# Tuning a minibinder against an LPS-assembly lipoprotein

The target was the LPS-assembly lipoprotein of a Rhodospirillaceae bacterium.

Target sequence: MWFCRLTFALLALALFSGCGFQPLYGGRLGGSVLADLSSIELGPLEGVIGVQLQNTLQDNLQLNNRKAKAHTLALTYDTASYPMITARDSQISRYTMILTVHYKLFEVSSGSMVMAGHTSAHASYNVISDNVYATFVAEEEASLRAAKQIGSQIASVLSLHFAREKQLSRVGR

Starting binder: SPDEERARQLRAVLDNLKERLRKLARQTAGDPALAQRFLDKVDESEAEEGRLDDLDDANDFLHRLYKYVREQERANKQARHA

In silico complex, binder last:
């Protein structure tokens, strides 16, 4: 059964090479992945959080003035804040804000949804009891921090998706 | 001036809270009574805009409205994910 052991060793080597040290943005796969990422059209987003998500995704995916788009990314988001009460006076002194973003990636040529998911990030801010405007500035800053983190997470998910598709294409399926 | 900038800041806070209430009303359109309560809260808040003339009174009013809006936003998210 020497032949069976050699076959398993070659299979293991092939699996190792397939999952090898190719970074998502490096090598030949990296260049092709970046081309796919830059072909994404962002769906409409509104509000300060929406602008930050668009900016983060534009930067991480290198979305420039491309004329031909192969994919559409649809995003929706919502927020919720959870109060934290200090021991002093049982008043709300701090919020933890949770931003949740739902994403769907569509292939333009077929109209098919090729992936979907959601991700969350959180950031905290203080209540400034004698200055409601400062509380609003703190909330906005927290939401922008969460949006930046979410945009980076989505960019990573999209990069992995295209890298896996390129690996499957290269194998000839 | 500092007083004019402060007045603009307080109006910006009120305008933001009213828009968030309108968003809640849109997101709860499936429950018309609840959606109407949010729109009624917008109208009540507009009727109280005179309170923005006194910084301390404005701050207290807007902090209470902010707390209400945050509570309703959290409840709405929980209901949508329940």

Every structure and effect described here came from a prediction, not a measurement.

## Mutant 1

N16->R with R70->Q was strongly disfavored by the calculation. In the starting design, our first reference, N16 had rested on target F136, while R70 touched target S81 and Y95 and formed a salt bridge with E139. The mutant had no reliable pose, and either mutation could have been responsible.

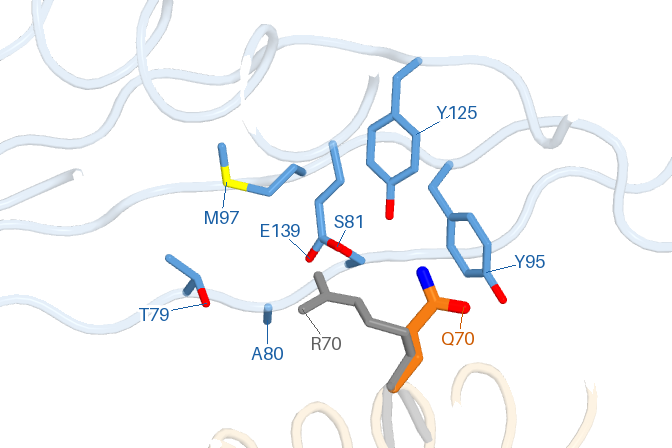
R70->Q overlaid on the reference pose near target S81, Y95 and E139, with the old side chain gray, the new one orange and target residues blue. In every panel, a dashed line is a polar contact in that particular model; the discussion ignores those that don't recur across predictions.

## Mutant 2

K77->E and R80->N came out far behind in the prediction, without a convincing placement. Binder K77 had paired with target D78 and hydrogen-bonded to T100, while R80 grazed D78. A glutamate facing that aspartate plausibly turned attraction into repulsion.

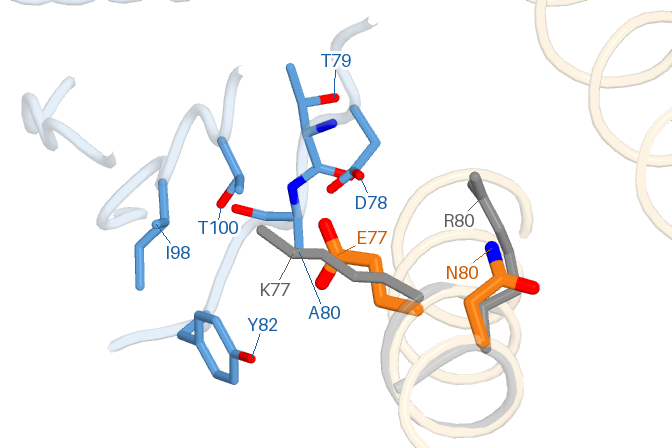
K77->E and R80->N overlaid on the reference pose near target D78, A80 and T100.

## Mutant 3

With L10->V and R80->F, predicted affinity decreased sharply. L10 had only brushed target V132, and R80 target D78. Such light contacts did not explain why the model could no longer dock the binder confidently.

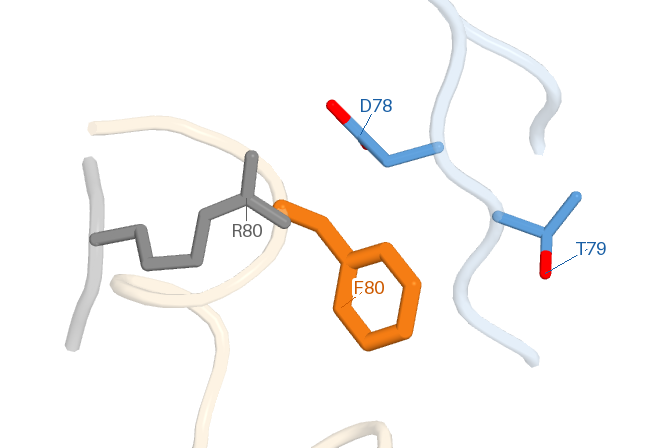
R80->F overlaid on the reference pose beside target D78 and T79.

## Mutant 4

K77->E, now with R80->T, was much less likely to bind, by the model. Again no dependable pose emerged. As in mutant 2, two positive charges near target D78 had gone and a negative one had arrived, suggesting a shared electrostatic problem.

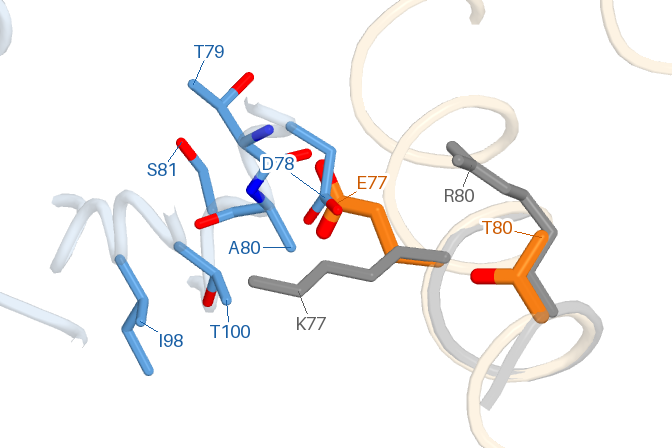
K77->E and R80->T overlaid on the reference pose near target D78, A80 and T100.

## Mutant 5

R37->K with Y66->I came out far ahead in the prediction and became the reference. Binder position 37, on helix 2, made no lasting target contact either way. Y66, on helix 3, had packed against target Y95, T135, F136 and E139 and hydrogen-bonded to Y125 and E139, yet isoleucine merely skimmed V132 and E139.

Elsewhere, binder K23 and Q27 reached target Y77, and R70 gained a hydrogen bond to target Y125, though N59 lost one to target S129. Perhaps removing the bulky ring let the helices settle better, but neither mutation was tried alone.

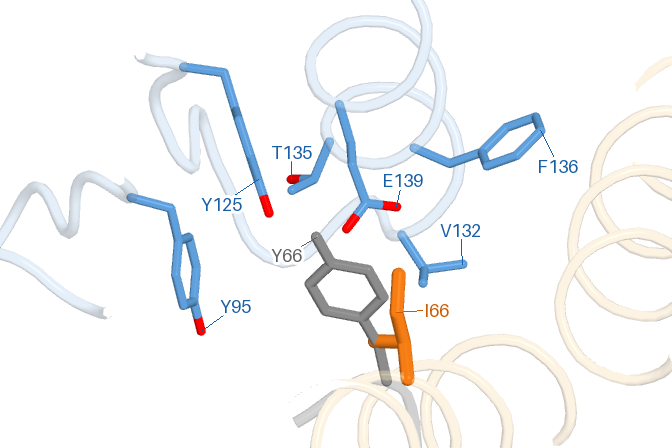
Y66->I among target Y95, Y125, V132, T135, F136 and E139.

## Mutant 6

N59->Y plus R80->Q was expected to be a much weaker binder, and its pose was uncertain. Binder loop residue N59 had hydrogen-bonded to the backbone of target D130 and V132, and R80 had by now formed a salt bridge with target D78. Tyrosine may have been too large for the loop, and glutamine lacked the charge.

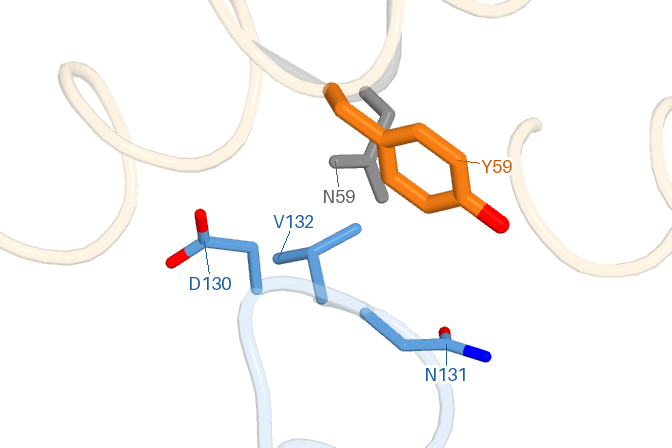
N59->Y overlaid on the reference pose near target D130, N131 and V132.

## Mutant 7

R26->N and R70->N left predicted affinity about unchanged, so the reference stayed. Their salt bridges, to target E46 and E139 respectively, disappeared, as did the binder's hold on target Y77. However, N70 still touched target S81 and Y95 and hydrogen-bonded to Y125. New hydrogen bonds from binder N59 and H63 to the target backbone at I128 and S129 may have compensated.

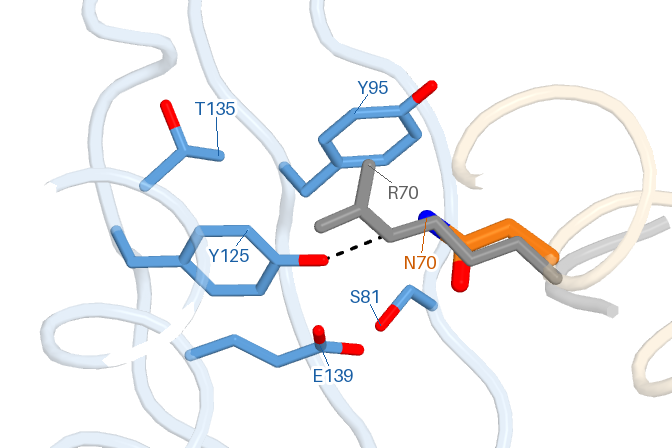
R70->N near target S81, Y95, Y125 and E139.

## Mutant 8

Q27->R with K77->I came out level in the prediction and was not kept. Isoleucine gave up the lysine's salt bridge to target D78 and hydrogen bond to T100, and simply leaned on D78. R27 kept the glutamine's hydrogen bond to the target Y77 backbone and formed its own bridge to D78, possibly offsetting the loss.

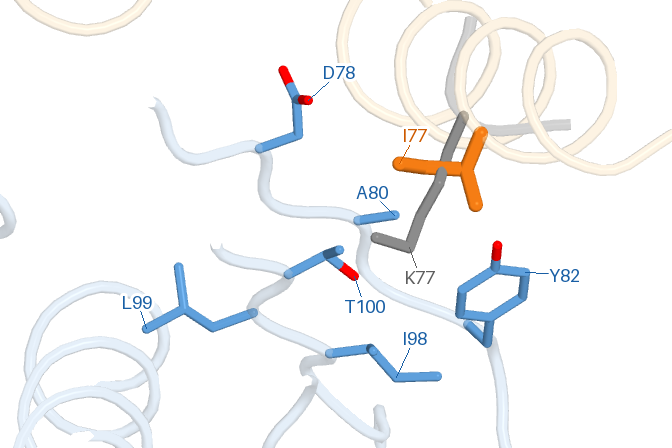
K77->I near target D78, A80, I98 and T100.

## Mutant 9

The calculation heavily disfavored V13->A with E73->N and found no trustworthy pose. V13, on helix 1, had nestled against target Y133 and F136, and E73 against target A80. Alanine probably covered the aromatic patch poorly, although E73->N may also have contributed.

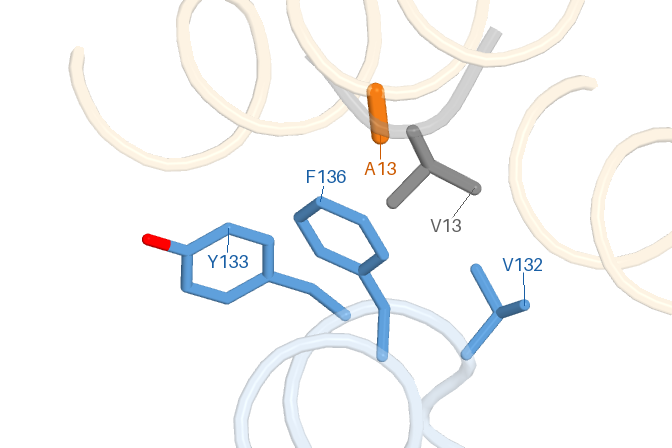
V13->A overlaid on the reference pose beside target V132, Y133 and F136.

## Mutant 10

Predicted affinity fell steeply with R70->M and E73->R, and the docking became unreliable. Methionine could not reproduce R70's polar contacts with target Y125 and E139, while position 73 reversed its charge beside target A80. Since mutant 7 had tolerated losing the E139 bridge, that loss alone seemed an insufficient explanation.

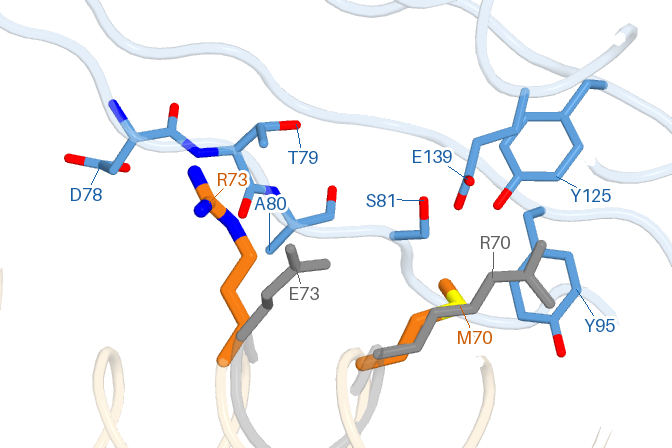
R70->M and E73->R overlaid on the reference pose near target A80, Y125 and E139.

## Mutant 11

Q27->F and R80->K made binding far less likely, by the model. K80 preserved the salt bridge to target D78, but F27 traded a hydrogen bond to the target Y77 backbone for packing on D78. A greasy ring may have suited that polar spot badly, though lysine's part remained unknown.

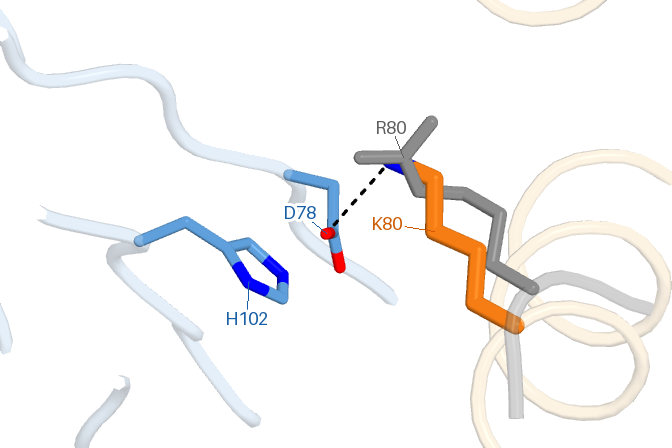
R80->K near target D78 and H102.

## Mutant 12

I66->P with K77->Y was favored by the calculation and became the reference. Like isoleucine, proline only grazed target V132. Binder Y77 gave up the lysine's salt bridge but kept its hydrogen bond to target T100 and spread across D78, T79, A80, I98 and T100. A flat ring with a hydroxyl tip plausibly suited this strand surface, though the gain belonged to the pair.

Meanwhile, binder Q27 switched its hydrogen bond from target Y77 to D78, R74 gained packing on target A80, and N59 let go of target V132.

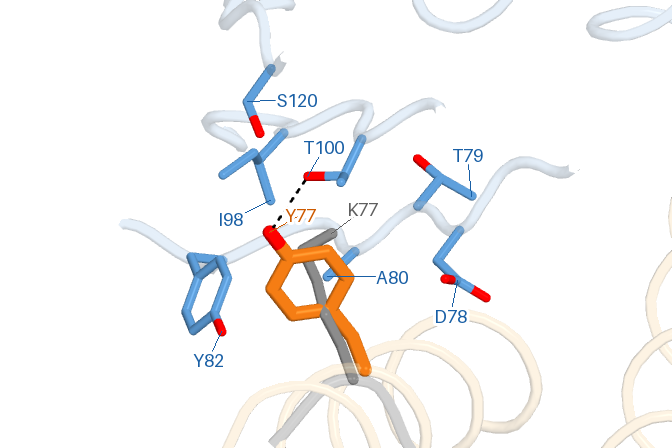
K77->Y against target D78, T79, A80, I98 and T100.

## Mutant 13

L62->F with R80->K fell well behind in the prediction, with no credible pose. L62 had barely reached target V132, and R80 had both packed and paired with target D78. Phenylalanine may have crowded the interface, or lysine may have been a poor substitute despite its charge.

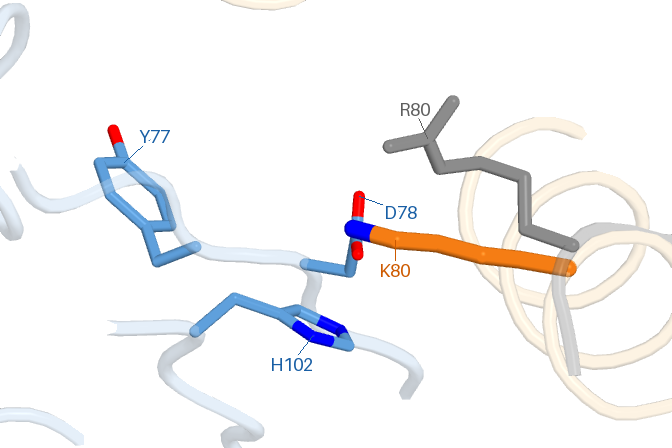
R80->K overlaid on the reference pose near target Y77, D78 and H102.

## Mutant 14

R26->N with R70->V was expected to bind far more weakly, and the model could not place it with confidence. The arginines had bridged to target E46 and E139. R26->N had been tolerated on an earlier reference, which cast suspicion on valine, unable to hydrogen-bond to target Y125 as arginine and asparagine had.

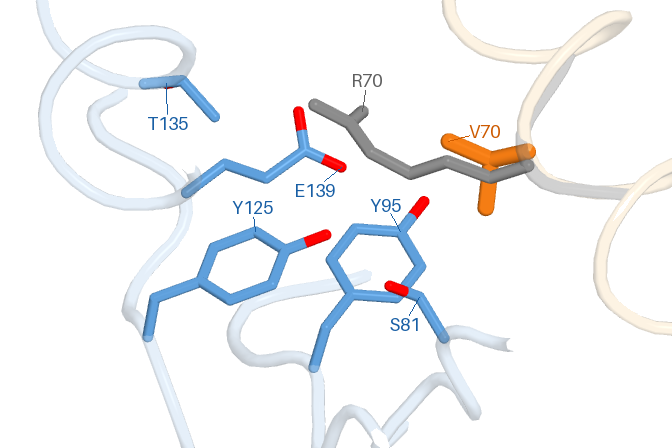
R70->V overlaid on the reference pose near target S81, Y95, Y125 and E139.

## Mutant 15

E19->T and L62->V were neither favored nor disfavored by the calculation, and the reference stood. E19 had brushed target E46 and G47, whereas threonine brushed only G47. V62 sat more snugly on target V132 than leucine had, with no net predicted benefit.

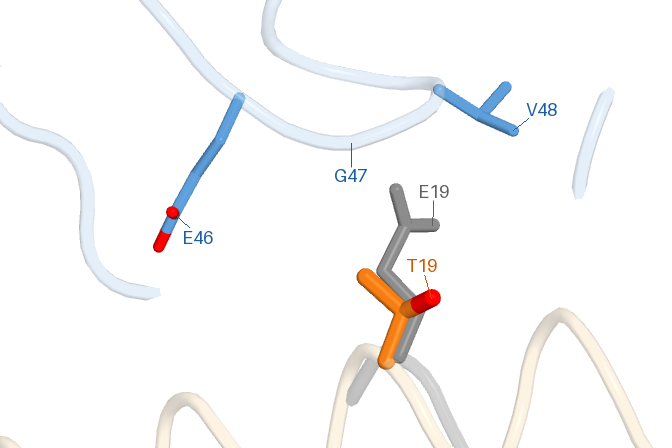
E19->T beside target E46, G47 and V48.

## Mutant 16

For P66->I with R70->E, predicted affinity decreased greatly. Position 66 still just skimmed target V132. E70 lost the arginine's contacts with target S81, Y95 and Y125 and put a negative charge close to E139. Since isoleucine had served in an earlier reference, the charge reversal was the likelier cause.

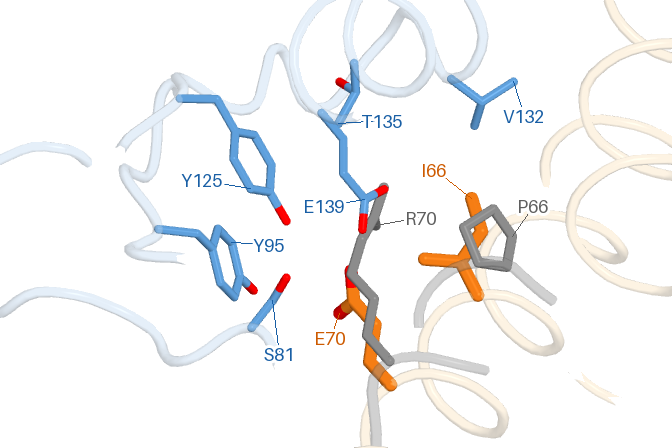
R70->E and P66->I near target Y95, Y125, V132 and E139.

## What the target wants

The best design was mutant 12, carrying R37->K, Y66->P and K77->Y. It came out far ahead of the start, with a confidently predicted interface.

Final binder: SPDEERARQLRAVLDNLKERLRKLARQTAGDPALAQKFLDKVDESEAEEGRLDDLDDANDFLHRLPKYVREQERANYQARHA

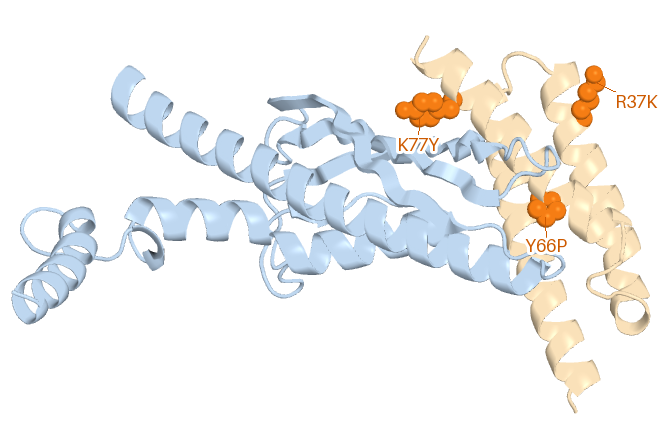
The final complex, with the target pale blue, the binder pale orange and side chains that differ from the start as orange spheres.

Mutations always came in pairs, so these preferences are inferences. On binder helix 1, the predictions favored hydrophobic V13, flanked by Q9 and N16, against target Y133 and F136. Positive R20 and R26 met target E139 and E46, though R26 seemed dispensable. K23 and a hydrogen-bond donor at 27 held the target strand at Y77 and D78.

On helix 3, the predictions favored something smaller than tyrosine at 66, and arginine at 70 to reach target Y125 and E139, with asparagine tolerated. Binder H63 covered target V132, R74 and Y77 lay across the target's strands, and R80 paired with target D78. Every mutant that replaced R80 fell far behind, even with lysine.

Above all, the predictions argued against acidic residues at binder positions 70 and 77, facing target E139 and D78. More tentatively, they disfavored shrinking V13, nonpolar residues at 70, and aromatic rings at 27, 59 or 62.